# Fitting an antibody to the phage PhiH1 repressor

Charged side chains are comfortable in water, and a binder that covers them must repay the cost of displacing it. This site on the repressor of PhiH1, a phage of halobacteria, mixes such groups with polar and nonpolar ones across helices, strands and loops. The problem for an antibody Fv is where to offer charge, where a hydrogen bond, and where simply a good fit.

Target sequence: MRRHAEWMAHADERIVEFLADYGNHQPSQITDGLAELGPEMDYHPKYVGRRCRTLAAYGLLRNLGNGLYQVTDEGRAYLAGELDASELTRNDE

Starting design: VH: QVQLVQSGAEVKKPGSSVKVSCKASGGSFRDYAIHWVRQAPGQGLEWMGIIAGFGSTTYYNQRFKGRVTITADESTSTAYMELSSLRSEDTAVYYCARLGGVSVEYSGYAVWGQGTLVTVSS VL: DIVMTQTPLSLSVTPGQPASISCRSSQSLEADDGYSKLHWYLQKPGQSPQLLIYEVSNRFSGVPDRFSGSGSGTDFTLKISRVEAEDVGVYYCMQNIINPATFGQGTKLEIK

Predicted structure:
């Protein structure tokens, strides 16, 4: 259904999904929110922050500035199984 | 190349409102966050707020106590900042700005409008 | 709010000489992604601000390599190795780690 890519980590899907479901958040807020959803999603805030940065570089999230991340149309398409994440390219050489 | 083009200078009386427009042109149709920053004469820069998703999300600097309203019109690629209950200390150049708009993590404001002078005088 | 303090507030520099501007924040600017959200802008006379350096030390596209940034935690520095006439203006540091984004007071650079 969802089309993962080799560049993606397990947490990435959860992060994109969280932002789609709950709106824009800072990485530490995402971390806390995921941990409340289940113990298997108890990630370190710095790890979530690095994943947010990577997800934005590939276009699934948007860095709004001021510490906040937002899901993009591409991120929503990924969650819907309508976008192949392996075809995305990182835009920060 | 992406540009932000703002509406022209305005002269306003205390107690009135002003609405400044910021049109994105020459760029992609990507969904961007637009920030608003002002600069009083001879003073530094002050962040006012942000709109993202062309109206789906807004955040404001609480210093303005609800006097700022930021909106967007997706069909014209235009953001608006309205400041109400104007005072003489609101005299400033008002800028719109955004990140570089690529998926690269440029966390600084890479693109700025030309600025709109708003003068509040009795 | 995070207070950003620049020193000096004014510089007068002979062309070809170096310049250095300090920026201090009231709290750490290191974000959860491991990067410090400290940026430098130049506002030339009569113009909008323009981005010079993002995330402490990265030159924005088209910015000459005579501009460099450094620092960590709460203390940051912008250096110009050889000041040129086109460098005249007001330099601002800015943080956007949390809302509201805040700027330093500015440092006016003039040519002697």
């Amino acid at each position: 259904m969802r089309r993962h890519a080799e560049w993606m980590a397990h947490a990435d899907e959860r992060i994109v999904e969280f932002l789609a479901d709950y709106g824009n958040h800072q990485p530490s807020q995402i971390t806390d929110g995921l941990a409340e959803l289940g113990p298997e999603m108890d990630y370190h805030p710095k790890y979530v922050g690095r994943r947010c940065r990577t997800l934005a570089a590939y276009g699934l999230l948007r860095n709004l500035g001021n510490g906040l991340y937002q899901v993009t149309d591409e991120g929503r398409a990924y969650l819907a199984g309508e976008l192949d994440a392996s075809e995305l390219t990182r835009n920060d050489e | 190349q992406v540009q932000l083009v703002q509406s022209g200078a305005e002269v306003k009386k205390p107690g009135s409102s002003v609405k400044v427009s910021c049109k994105a042109s020459g760029g992609s149709f990507r969904d961007y966050a637009i920030h608003w920053v002002r600069q009083a004469p001879g003073q530094g820069l002050e962040w006012m707020g942000i709109i993202a998703g062309f109206g789906s999300t807004t955040y404001y600097n609480q210093r303005f106590k609800g006097r700022v309203t930021i909106t967007a019109d997706e069909s014209t690629s235009t953001a608006y900042m309205e400041l109400s209950s104007l005072r003489s200390e609101d005299t400033a150049v008002y800028y719109c700005a955004r990140l570089g708009g690529v998926s690269v993590e440029y966390s600084g404001y890479a693109v700025w409008g030309q600025g709109t002078l708003v003068t509040v005088s009795s | 709010d995070i207070v950003m303090t620049q020193t000096p507030l004014s510089l007068s520099v002979t062309p070809g000489q170096p310049a250095s501007i300090s920026c201090r924040s009231s709290q750490s600017l290191e974000a959860d992604d491991g990067y410090s959200k400290l940026h430098w802008y130049l506002q030339k006379p009569g113009q909008s601000p323009q981005l010079l350096i993002y995330e402490v030390s990265n030159r924005f596209s088209g910015v000459p390599d005579r501009f460099s940034g450094s620092g960590s935690g709460t203390d940051f520095t912008l250096k110009i190795s050889r000041v040129e006439a086109e460098d005249v203006g007001v330099y601002y540091c800015m943080q956007n780690i949390i809302n509201p984004a805040t700027f330093g007071q500015g440092t006016k650079l003039e040519i002697k």

All structures and binding outcomes here are computational estimates, and none has been measured. Numbering is sequential along each chain. Binder residues carry the label VH or VL, and unlabelled residues belong to the target. Each variant is built on and compared with the template, the best design so far.

## 1. VH E105N

VH E105, in CDR-H3, rests against R53 and lies near the like-charged D92. Replacing it with asparagine leaves predicted binding about the same, so the template stays. The new residue makes no lasting contact, and relief from repulsion may offset the lost packing.

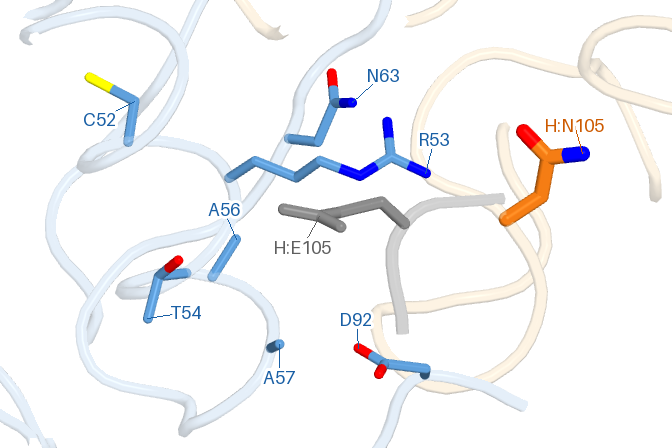
VH E105N near R53 and D92, with the old side chain gray, the new one orange and target residues blue. Only one of the repeated predictions is pictured each time, with dashes for its possible hydrogen bonds; a bond that most other predictions lack is treated as absent in the text.

## 2. VH D31N

VH D31, in CDR-H1, holds R62 through a salt bridge and a backbone hydrogen bond. Asparagine is predicted to weaken binding greatly, and the complex has no reliable pose. Because the two side chains are similar in shape, the missing charge is the likely cause.

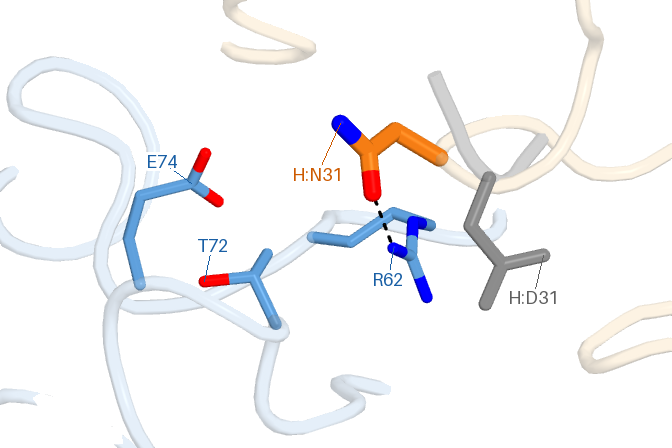
VH D31N beside R62, T72 and E74.

## 3. VL N99T

In CDR-L3, VL N99 lies against N66 and hydrogen-bonds to it. Threonine makes little difference to predicted binding and is not kept. It only grazes N66, but small shifts elsewhere, including VH H35 meeting G65 and VH V102 meeting N91, may compensate.

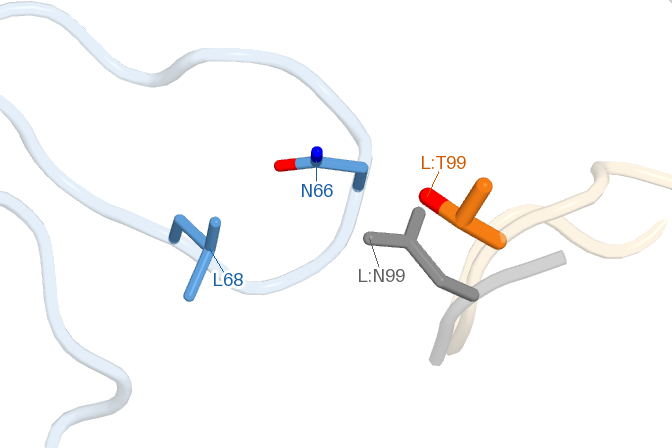
VL N99T with N66 and L68.

## 4. VH D31T

Threonine now replaces the aspartate paired with R62. By the model, this variant is far less likely to bind, and its placement is uncertain. Like asparagine, threonine offers hydrogen bonds without charge, which again points to the salt bridge.

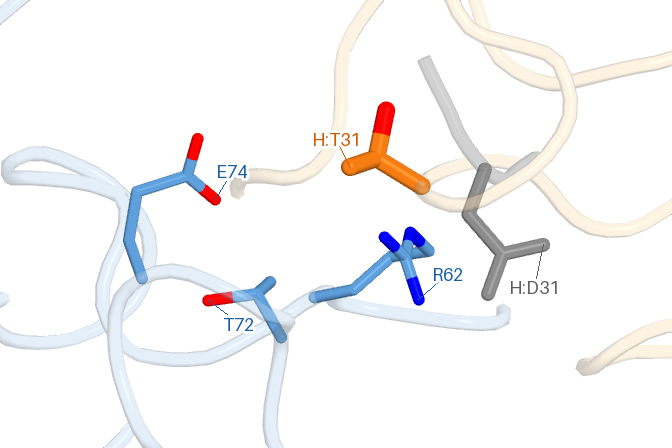
VH D31T laid onto the template's pose, near R62 and E74.

## 5. VH E105W

Tryptophan takes the place of the glutamate beside R53 and D92. The replacement is predicted to weaken binding. No dependable arrangement emerges, so contacts cannot explain the result, though the rigid indole may be too bulky here.

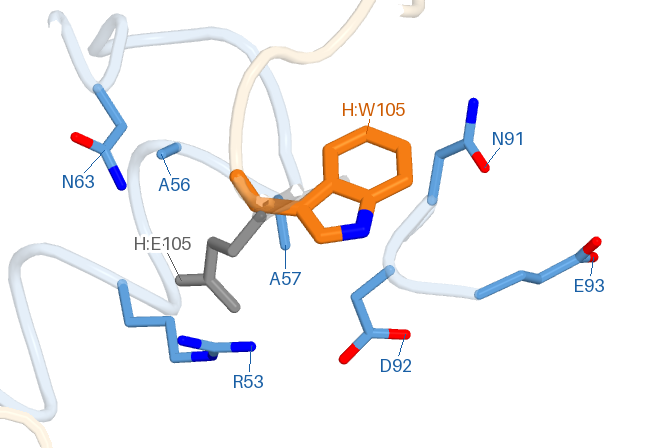
VH E105W among R53, A57, N63 and D92.

## 6. VL D33R

VL D33, in CDR-L1, touches G49 and forms a salt bridge with R53 on a target helix. With arginine, binding is much less likely by the model, which settles on no clear pose. Reversing the charge probably turns attraction into repulsion.

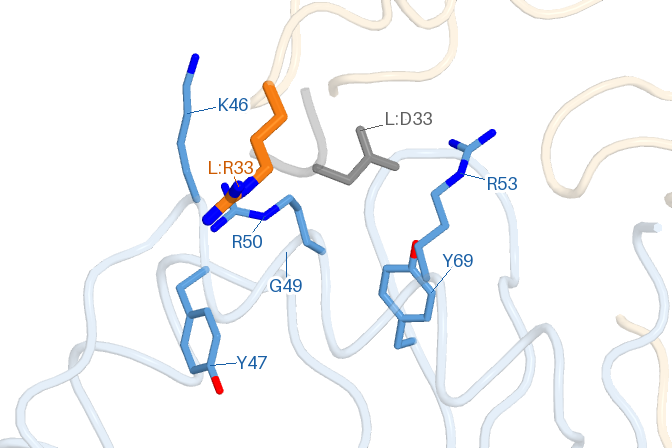
VL D33R laid onto the template's pose, near G49, R50 and R53.

## 7. VH S103R

VH S103, in CDR-H3, only brushes A57 and N91. Arginine is predicted to strengthen binding, and this variant becomes the template. VH R103 lies along Y58, G59 and N91 and hydrogen-bonds to the backbone of T89, while VH E105 gains a backbone hydrogen bond to N63. The longer side chain appears to reach surface that serine cannot.

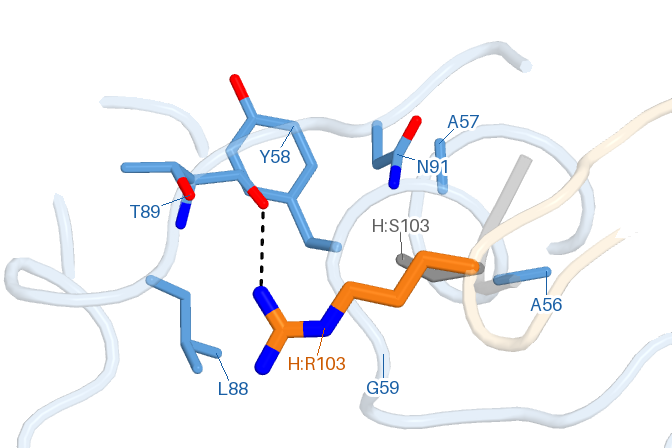
VH S103R with Y58, G59, T89 and N91.

## 8. VL D32S

In CDR-L1, VL D32 sits against P27 and P45 and hydrogen-bonds to the backbone of S28. The serine variant is less likely to bind, by the model. Of these contacts only P45 remains, suggesting that serine is too short. A new bond from VH Y109 to N66 apparently does not cover the loss.

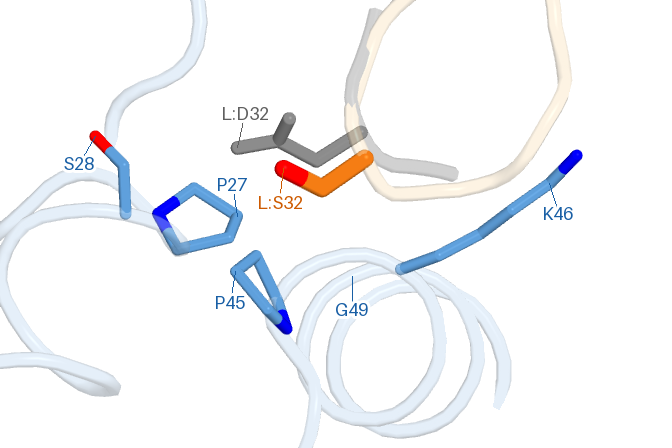
VL D32S near P27, S28 and P45.

## 9. VL Y35T

VL Y35, also in CDR-L1, leans against R53. Threonine sharply weakens predicted binding and leaves the pose unresolved. A small branched side chain probably cannot replace the broad face that an aromatic ring offers arginine.

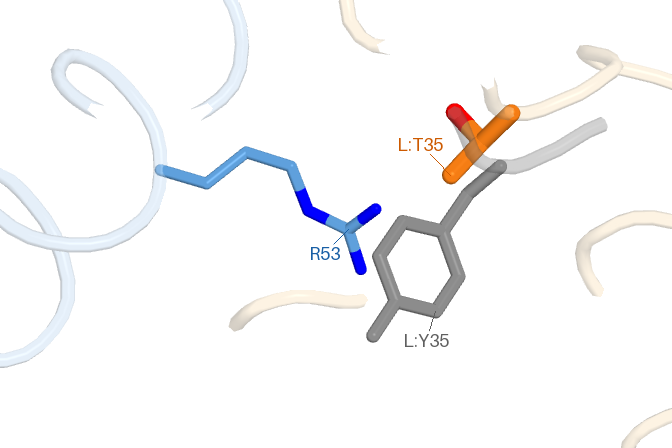
VL Y35T beside R53.

## 10. VL D33S

Serine replaces the aspartate that touches G49 and pairs with R53. The model makes this variant far less likely to bind and cannot place it reliably. Serine adds neither bulk nor positive charge, so losing the carboxylate seems damaging enough.

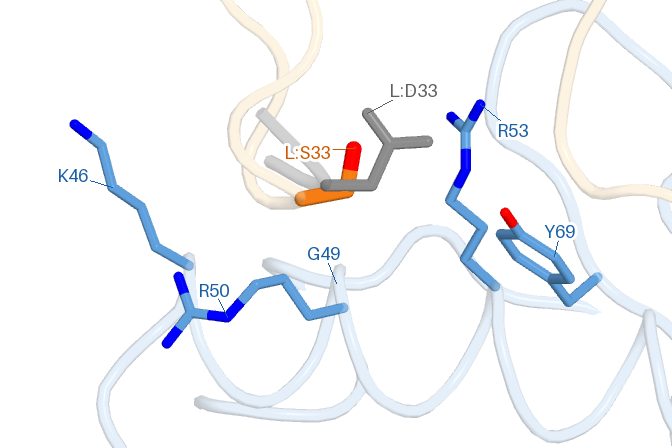
VL D33S near G49, R50 and R53.

## 11. VL E55M

From CDR-L2, VL E55 forms another salt bridge with R53. Methionine is predicted to weaken binding severely, and no trustworthy complex results. It is roughly as long as glutamate but uncharged, which suggests that R53 needs this acidic partner too.

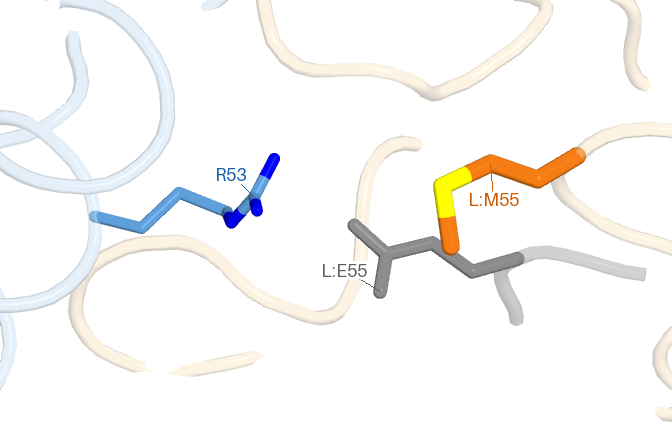
VL E55M beside R53.

## 12. VL D33W

The aspartate next to G49 and R53 becomes tryptophan. Predicted binding falls steeply, with no well-defined pose. Basic, small polar and aromatic replacements all share the loss of negative charge, the simplest explanation for their similar outcomes.

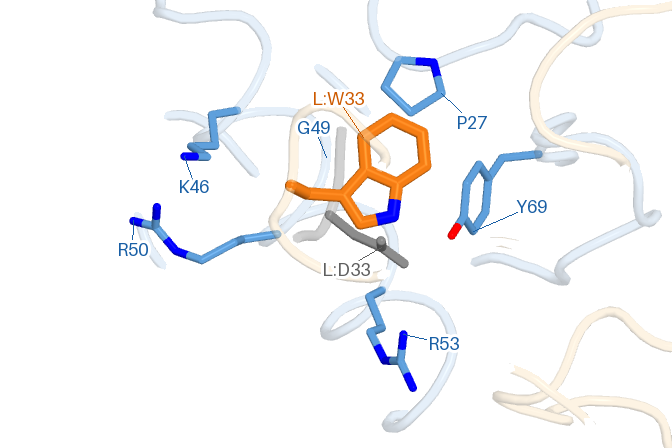
VL D33W among K46, G49, R53 and Y69.

## 13. VH E105T

In the current template, VH E105 touches R53 and A57, forms salt bridges with R53 and R90, and makes a backbone hydrogen bond to N63, still close to D92. Threonine is predicted to strengthen binding and is carried forward.

VH T105 keeps the packing and the backbone bond, and hydrogen-bonds to R53. Elsewhere, VH Y109 gains a bond to N66, while VL D32 loses P27 and S28. Threonine may escape repulsion from D92 while holding contacts that asparagine does not, without tryptophan's bulk. Those two replacements use an earlier template, however, so the comparison is imperfect.

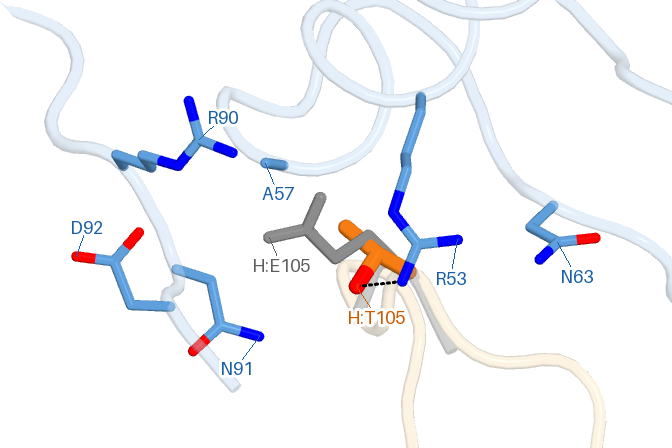
VH E105T with R53, A57, N63 and D92.

## 14. VL I98G

VL I98, in CDR-L3, makes only glancing contact with Q26 and N66. By the model, the glycine variant is more likely to bind, and it becomes the template. Glycine touches them just as lightly, so local contacts do not explain the gain. VH T57 and VH S107 acquire hydrogen bonds to N24 and N63 respectively, while VL N99 loses its packing against N66. A more flexible loop might let the interface resettle.

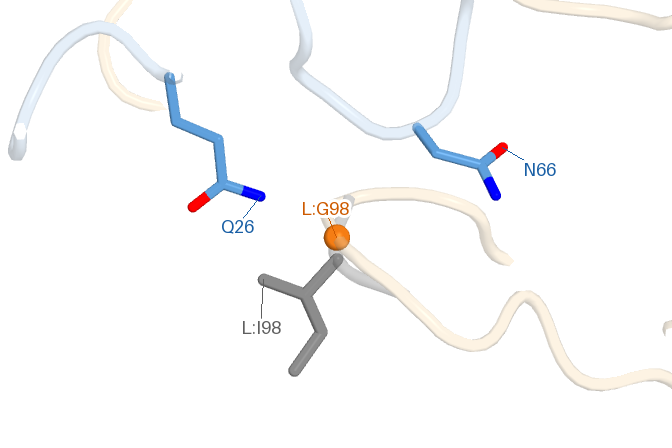
VL I98G near Q26 and N66.

## 15. VL Y35W

Tryptophan replaces the tyrosine lying against R53. Predicted binding is essentially unchanged, and tyrosine stays. The indole also covers R53, although VH R103 loses a backbone hydrogen bond to N91. Set beside the threonine result, this suggests that an aromatic face is what matters.

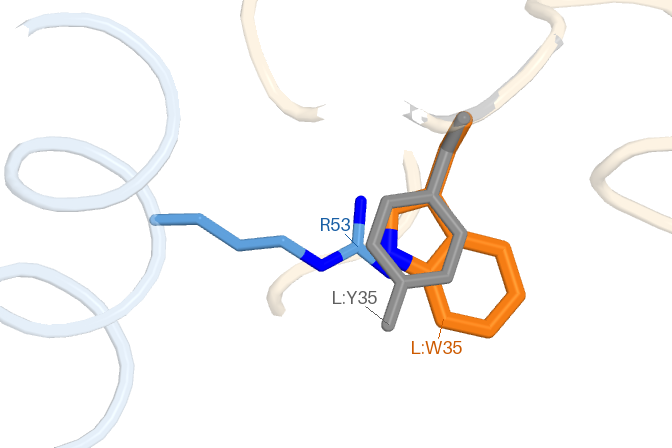
VL Y35W beside R53.

## 16. VH S56E

VH S56, in CDR-H2, hydrogen-bonds to Q70. The glutamate variant is about as likely to bind, by the model, and is not adopted. Glutamate finds no steady partner, VH Y106 gains contact with E93, and VH R103 loses its backbone bond to N91. The Q70 bond seems dispensable.

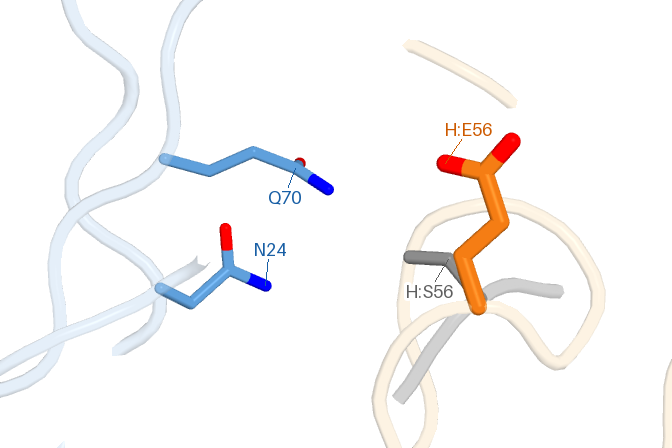
VH S56E near N24 and Q70.

## The resulting design

The best design is variant 14, which combines VH S103R, VH E105T and VL I98G. It is predicted to bind far better than the start, with a confidently modelled interface.

Final sequence: VH: QVQLVQSGAEVKKPGSSVKVSCKASGGSFRDYAIHWVRQAPGQGLEWMGIIAGFGSTTYYNQRFKGRVTITADESTSTAYMELSSLRSEDTAVYYCARLGGVRVTYSGYAVWGQGTLVTVSS VL: DIVMTQTPLSLSVTPGQPASISCRSSQSLEADDGYSKLHWYLQKPGQSPQLLIYEVSNRFSGVPDRFSGSGSGTDFTLKISRVEAEDVGVYYCMQNIGNPATFGQGTKLEIK

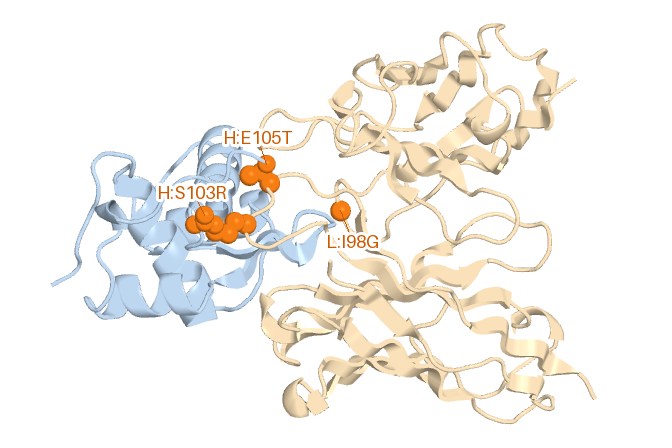
The final complex, with the target pale blue, the binder pale orange and side chains that differ from the start as orange spheres.

## What this target wants

Above all, the predictions favor acidic partners for two target arginines: VH D31 for R62, and VL D33 with VL E55 for R53. R53 also calls for an aromatic face at VL 35, either tyrosine or tryptophan. Around these anchors, the model prefers a long-reaching arginine at VH 103, a compact threonine at VH 105, glycine over isoleucine at VL 98, and aspartate over serine at VL 32. VH I50, VH A52 and VH L99 give L64 a nonpolar seat, although no variant tests them.

VL 99 and VH 56 each tolerate the one replacement tried. The predictions argue against neutralizing the anchoring acids, placing a positive charge at VL 33, removing the ring at VL 35, or putting tryptophan at VH 105.